Scientist: The target is a galectin from Sauria: MHMRYLRVGKIEKYGDNSCRELLVGKFVLMLELPLPYRATIFGGFCPSKSIIVSGSVSPSAQRFHINLKAGNDTAFHLNPRFDENVIVRNSKLNMSWGSEERNLPYGMPLMRGQPFTIWIQCEGHCFKVAVNGQHQFDYKHRICNLLQINMLEVDGDVTLTNIQA

The starting minibinder is: MSEETLRQMMAILQKQYDESVEIVERYRRRNKGSNGSAQRFADSIEKQIFKYHEKQAEKLQKLAQ

The two are predicted to dock like this:
Amino acid sequence: MHMRYLRVGKIEKYGDNSCRELLVGKFVLMLELPLPYRATIFGGFCPSKSIIVSGSVSPSAQRFHINLKAGNDTAFHLNPRFDENVIVRNSKLNMSWGSEERNLPYGMPLMRGQPFTIWIQCEGHCFKVAVNGQHQFDYKHRICNLLQINMLEVDGDVTLTNIQA
Amino acid sequence: MSEETLRQMMAILQKQYDESVEIVERYRRRNKGSNGSAQRFADSIEKQIFKYHEKQAEKLQKLAQ
Repeated sequence: MHMRYLRVGKIEKYGDNSCRELLVGKFVLMLELPLPYRATIFGGFCPSKSIIVSGSVSPSAQRFHINLKAGNDTAFHLNPRFDENVIVRNSKLNMSWGSEERNLPYGMPLMRGQPFTIWIQCEGHCFKVAVNGQHQFDYKHRICNLLQINMLEVDGDVTLTNIQA
Repeated sequence: MSEETLRQMMAILQKQYDESVEIVERYRRRNKGSNGSAQRFADSIEKQIFKYHEKQAEKLQKLAQ
């Protein structure tokens, strides 16, 4: 893989005005995303697609979650709980939560006050979850039609800096 | 936007990109000698990261024009 570097283009000075400041402010907000964060997943969340969520856990964080939604269903609820030192995974189907999955074969990978990057890869039989470049666990699909997964939600005790869906 | 502000925002994007690539390289090292599936996944993630950051840099440069 060739490493690519972003290039800074030359800009022409406009002079100081509120329009330029507003645009910079708007762009800064896009780098620090508001919560609750919601984004459409176009084309469903199907095998070979990945979601990337980067941010920092708040210093006094209790919990946050990442939801992959299919209409009113939550196909995948990924819920780090710092007050329980666990990552809870579950699905809410037909208004009802299923059985929680709590095992952490490699320990708790998230820490209060620390930056993180979470990868969620869709595969044929499961979601694969990695944190900070290390695989953590799989989550077997509990719904049949992955094309219906059309919404990403993130909320809780985090600061978000980058989301790719 | 001022040239200084553009430079600062591009530096933030570049730093985010560099950090994301380092995470991919860490994943590759941890899965060195594994099956090709892990390496293909890492390639896919890195490609996605680059496309995203390239698009953000283009947006920022357009705002500066």

All structures and binding outcomes here are computed, with no experiment behind them.

Binder Arg30, in helix 1, hydrogen-bonds to the backbone of target Asn132 and Gly133 and rests against Gln134. Before I order Arg30→Gln, is it predicted to hurt binding?

Colleague: Yes, predicted binding suffers, and no reliable pose emerges. Glutamine is shorter and uncharged, so it probably cannot reproduce arginine's hold on that loop.

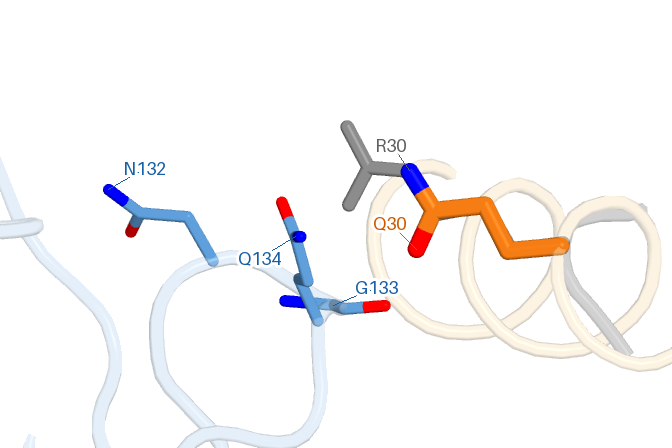
Arg30→Gln, with the old side chain gray, the new one orange, and target Asn132, Gly133 and Gln134 blue. Each close-up shows one of several predicted models, with close polar atoms joined by dashes; the discussion ignores those that don't recur across predictions.

Scientist: Binder Leu13, in helix 1, grazes target Leu6. Would Leu13→Met make a stronger or weaker binder?

Colleague: Neither; the prediction is comparable, so the incumbent stays. The pose shifts, and methionine finds no lasting contact. Exchanging similar hydrophobic residues at this fringe seems to matter little.

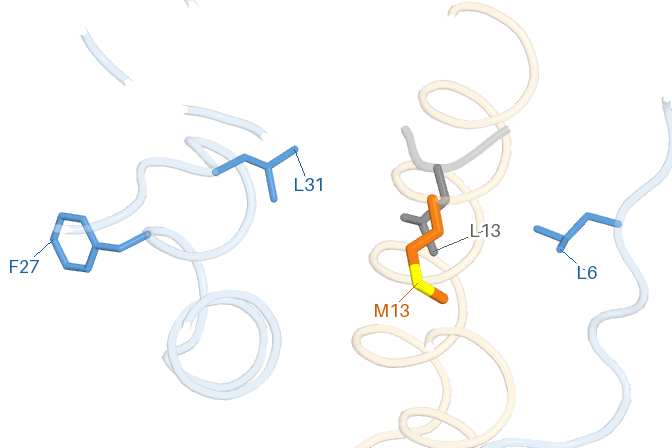
Leu13→Met with target Leu6, Phe27 and Leu31.

Scientist: Binder Glu3, early in helix 1, has no stable target contact. Would Glu3→Val be a gain or a loss?

Colleague: A large predicted loss, with no dependable placement. The contacts don't explain it, though valine's poor helix propensity might.

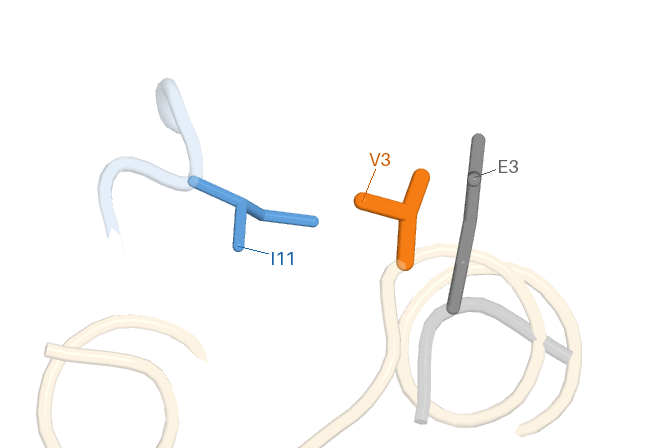
Glu3→Val with target Ile11.

Scientist: Binder Leu60, in helix 2, also lacks a steady partner. Does Leu60→Arg improve binding?

Colleague: No, it is predicted to bind far worse, and its docking is uncertain. A charge here may disturb hydrophobic packing within the binder.

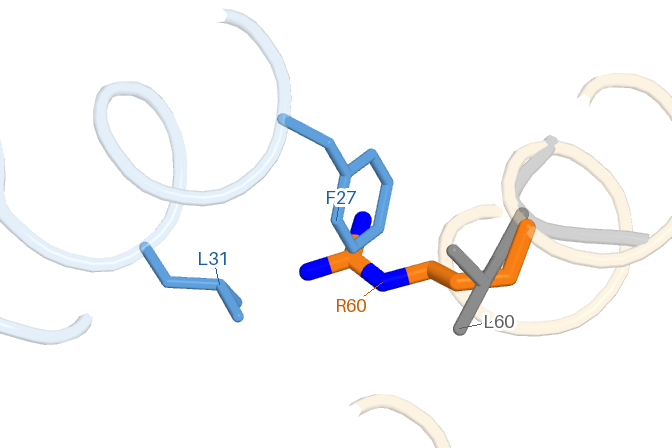
Leu60→Arg with target Phe27 and Leu31.

Scientist: Binder Glu46, in helix 2, makes no consistent target contact. Does Glu46→Gln leave binding unchanged?

Colleague: No, predicted binding drops sharply, leaving no trustworthy pose. The shape hardly changes, which suggests the negative charge matters.

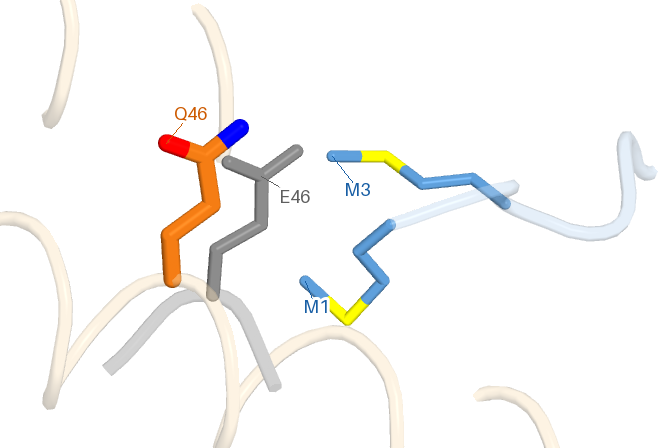
Glu46→Gln with target Met1 and Met3.

Scientist: Binder Asp43, a turn from Glu46, is similarly unengaged. Before Asp43→Glu + Glu46→Gln goes on the order sheet, does it hurt binding?

Colleague: Yes, badly in the prediction, and the complex is unresolved. Lengthening the acid at 43 fails to rescue Glu46→Gln, and its own effect is unknown.

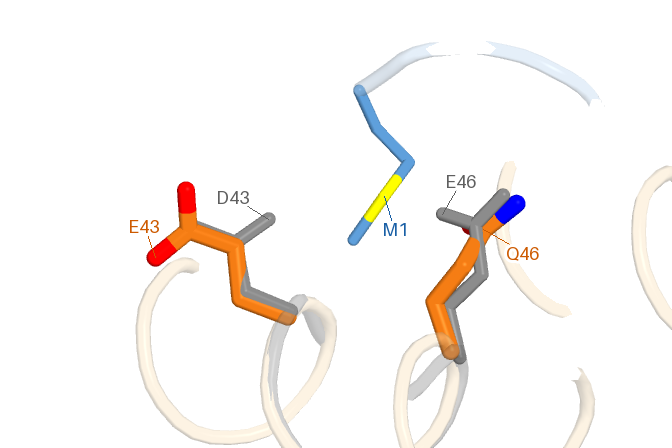
Asp43→Glu + Glu46→Gln with target Met1.

Scientist: In helix 2, binder Phe41 lies against target Trp119 and Gln121, while binder Gln61 brushes target Val8 and Gly9. Is Phe41→Leu + Gln61→Leu stronger or weaker?

Colleague: Much weaker as modelled, without a convincing pose. Losing the aromatic ring beside target Trp119 is a plausible cause, but this candidate cannot separate the mutations.

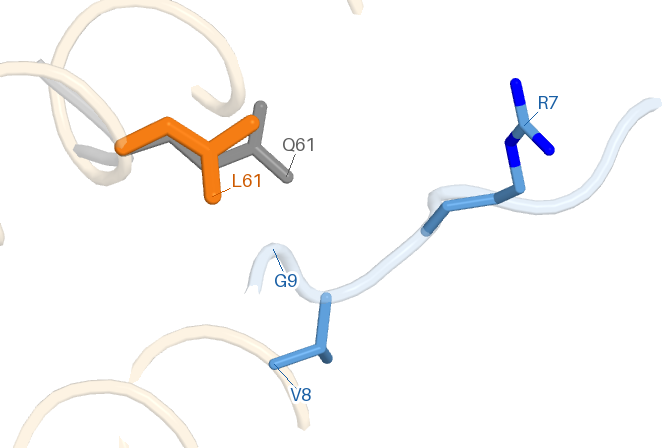
Gln61→Leu with target Arg7, Val8 and Gly9.

Scientist: Binder Gln48, in helix 2, hydrogen-bonds to the backbone of target Ser50 and touches Ile52. Is Gln48→Ala a gain or a loss?

Colleague: A large computed loss, with the placement in doubt. Alanine's methyl group cannot make that hydrogen bond and probably leaves a gap.

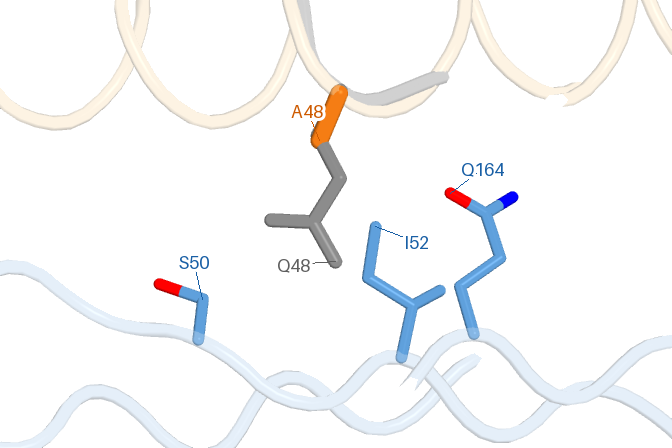
Gln48→Ala with target Ser50, Ile52 and Gln164.

Scientist: Back to binder Glu46, which has no steady partner: does Glu46→Val bind better?

Colleague: No, far worse in the prediction, and no clear pose appears. Valine removes the charge and suits helices poorly; either could contribute.

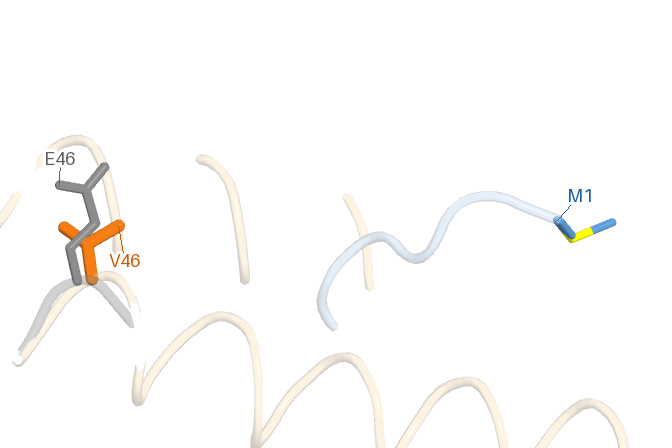
Glu46→Val with target Met1.

Scientist: Does Gln48→Trp, replacing the binder's link to target Ser50 and Ile52, leave binding unchanged?

Colleague: No, expected binding falls steeply, with no reliable docking. Since small and bulky replacements both fail, glutamine's particular reach and hydrogen bonding probably matter.

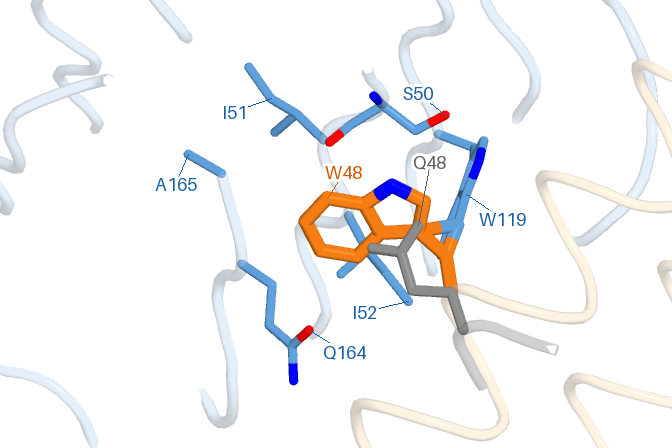
Gln48→Trp with target Ser50, Ile52, Trp119 and Gln164.

Scientist: Binder His53, in helix 2, leans on target Leu6. Before I order His53→Gln, does it hurt binding?

Colleague: Yes, predicted binding suffers greatly, and the pose becomes uncertain. A flexible amide may be a poor substitute for the flat ring against leucine.

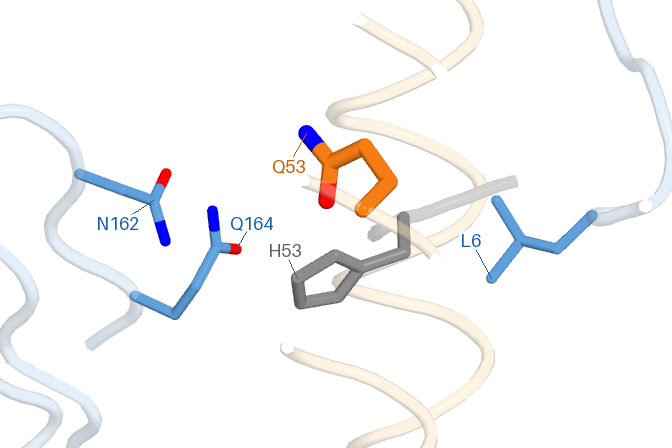
His53→Gln with target Leu6, Asn162 and Gln164.

Scientist: Glu46→Arg reverses the charge at that unengaged binder position. Stronger or weaker?

Colleague: Far weaker by prediction, again without a settled pose. Glutamine, valine and arginine all remove the acid, so its charge may support the binder's fold or longer-range attraction. Direct contacts offer no explanation.

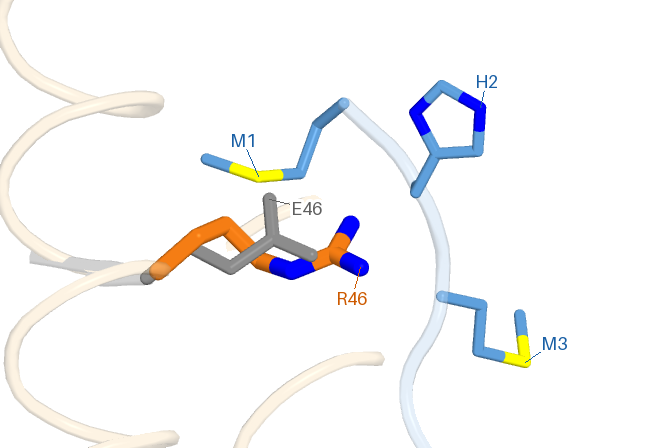
Glu46→Arg with target Met1, His2 and Met3.

Scientist: Binder Met10, in helix 1, sits against target Val8. Would Met10→Gln be a gain or a loss?

Colleague: A predicted gain, making this the incumbent. Gln10 still touches target Val8, but the pose shifts. Binder Leu13 now meets that valine, binder Gln14 hydrogen-bonds to its backbone, and binder Ser44 bonds to the backbone of target Ser48. Binder His53 leaves target Leu6. The benefit may come from this repositioning, with glutamine offering similar length and a more water-friendly tip.

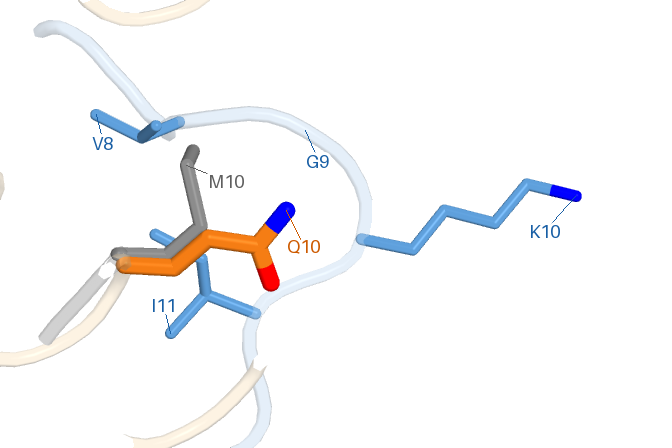
Met10→Gln with target Val8, Gly9, Lys10 and Ile11.

Scientist: Binder Tyr27, in helix 1, covers target Trp119 and Gly133. Does adding Tyr27→Arg improve binding?

Colleague: No, modelled binding is much worse, with no credible placement. Flexible, charged arginine probably cannot replace the ring's broad packing surface.

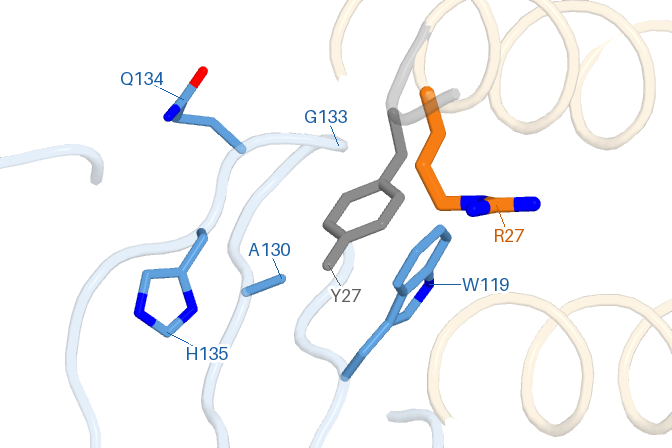
Tyr27→Arg with target Trp119, Ala130 and Gly133.

Scientist: Binder Ile23, a turn earlier, contacts target Thr117 and Trp119. Does Ile23→Tyr leave binding unchanged?

Colleague: No, computed binding plunges, and the docking is unresolved. Tyrosine may be too large for a space that suits compact isoleucine.

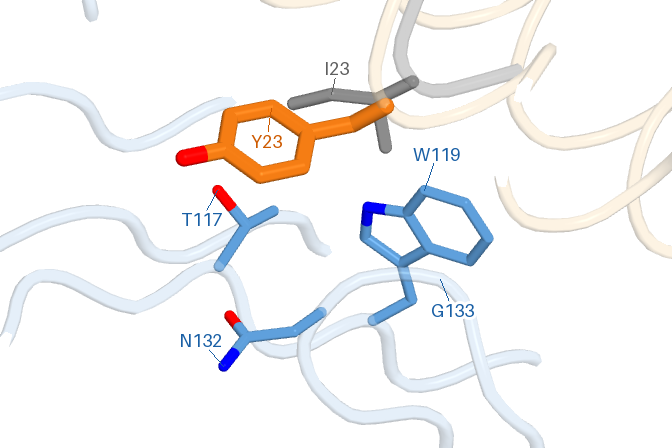
Ile23→Tyr with target Thr117, Trp119 and Asn132.

Scientist: Binder Leu63, late in helix 2, initially touches target Leu23 but has no stable contact in the incumbent. Before I order Leu63→Ala, does it hurt binding?

Colleague: No, it is actually predicted to help, and it joins Met10→Gln in the incumbent. The pose moves, Ala63 nestles against target Val24 and Phe27, and binder Ser44 hydrogen-bonds to target Gln121. Binder Ile45 loses target Ile52, and binder Gln48 loses a bond to the backbone of target Gln164. The smaller side chain probably lets the helix end approach the hydrophobic patch.

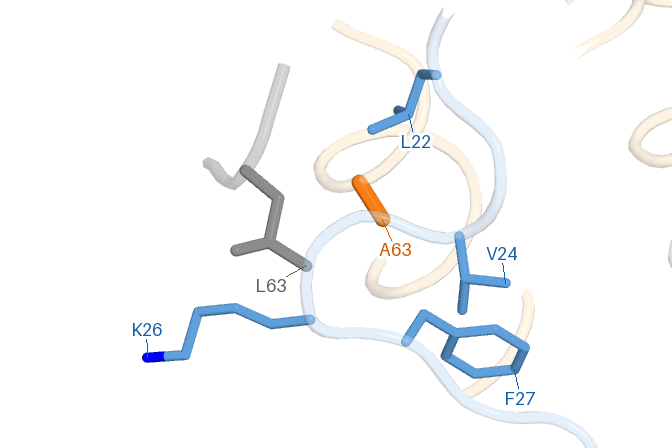
Leu63→Ala with target Leu22, Val24 and Phe27.

Scientist: Next door, binder Ala64 has no lasting target contact. Would Ala64→Met be stronger or weaker?

Colleague: Much weaker in the prediction, with no secure pose. The contacts don't say why, though added bulk might obstruct that close approach.

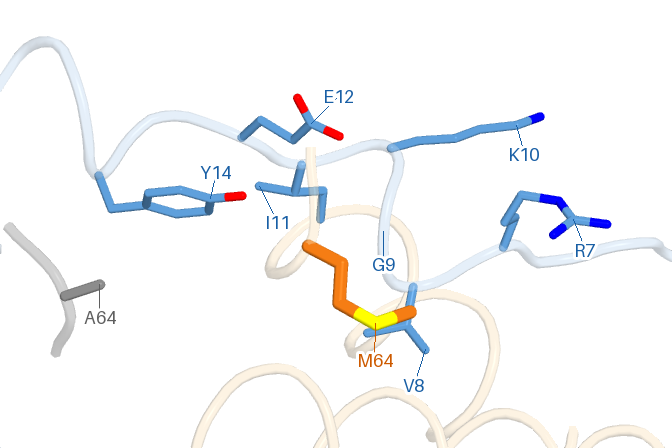
Ala64→Met with target Val8, Gly9, Lys10 and Ile11.

Scientist: Binder Tyr27 rests on target Trp119 and Gly133, while binder Ser44, in helix 2, hydrogen-bonds to target Gln121 and the Ser48 backbone. Is Tyr27→Ser + Ser44→Asn a gain or a loss?

Colleague: A heavy predicted loss, with the placement unclear. Removing the ring fits the Tyr27→Arg result, but asparagine could also disrupt serine's bonds, so neither takes sole blame.

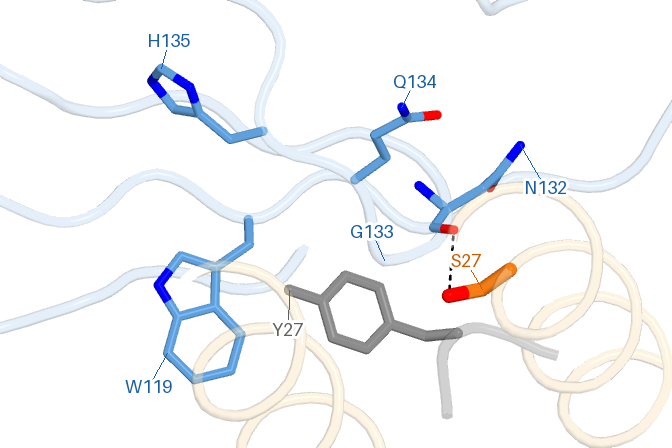
Tyr27→Ser with target Trp119, Asn132 and Gly133.

Scientist: Binder Phe41 now contacts target Trp119, Gln121, Lys128 and Ala130; binder Glu54, also in helix 2, has no steady partner. Does Phe41→Trp + Glu54→Gln bind better?

Colleague: Yes, predicted binding goes up, and both mutations are kept. Trp41 retains those contacts and adds a hydrogen bond to target Ser50, while Gln54 stays unengaged. As the pose shifts, binder Ile23 regains target Asn132, binder Ile45 regains target Ile52, and binder Ser44 loses both hydrogen bonds. Tryptophan's larger ring and NH donor plausibly suit this partly polar site, but neither mutation appears alone, so the credit cannot be assigned.

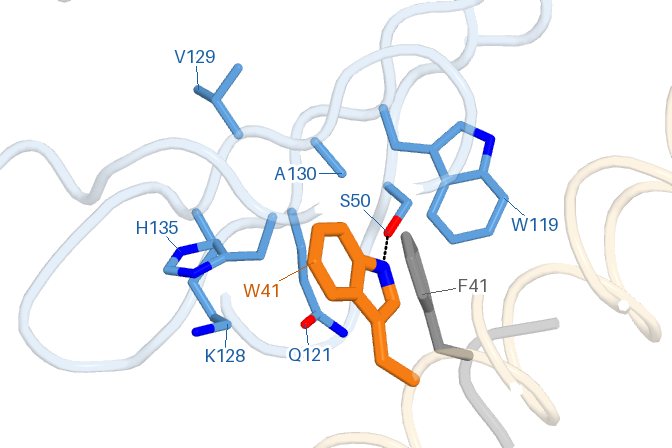
Phe41→Trp with target Ser50, Trp119, Gln121, Lys128 and Ala130.

Scientist: Which candidate is best overall?

Colleague: Met10→Gln + Phe41→Trp + Glu54→Gln + Leu63→Ala, which has a confidently modelled interface and is predicted to bind far better than the start: MSEETLRQMQAILQKQYDESVEIVERYRRRNKGSNGSAQRWADSIEKQIFKYHQKQAEKLQKAAQ

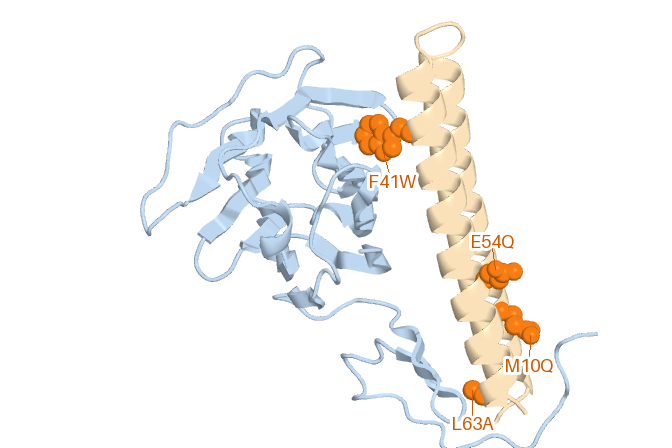
The final complex, with the target pale blue, the binder pale orange, and side chains that differ from the start as orange spheres.

Scientist: What does this target want from a binder?

Colleague: The predictions favor surrounding target Trp119 with aromatic rings at binder positions 27 and 41 and compact hydrophobic side chains at 23, 24 and 45. Binder Ile45 and Ile49 also cover target Ile52. Around that core, they favor hydrogen bonds: binder Arg26 and Arg30 to the backbone of the target's Asn132 loop, binder Gln48 and Trp41 to target Ser50, and binder Tyr52 to target Asn162.

A second, hydrophobic patch comprises target Leu22, Val24, Phe27 and Leu29. In the final model it meets binder Thr5, Met9 and Ile12 from helix 1, and Gln56, Lys59, Leu60 and Ala63 from helix 2. Small side chains are favored at binder positions 63 and 64, and glutamine over methionine at 10.

The predictions argue against removing the binder's ring at 27, enlarging Ile23, shortening Arg30, replacing Gln48 or putting arginine at 60. They also favor keeping binder Glu3 and Glu46, so a residue with no steady target contact is not necessarily free to change.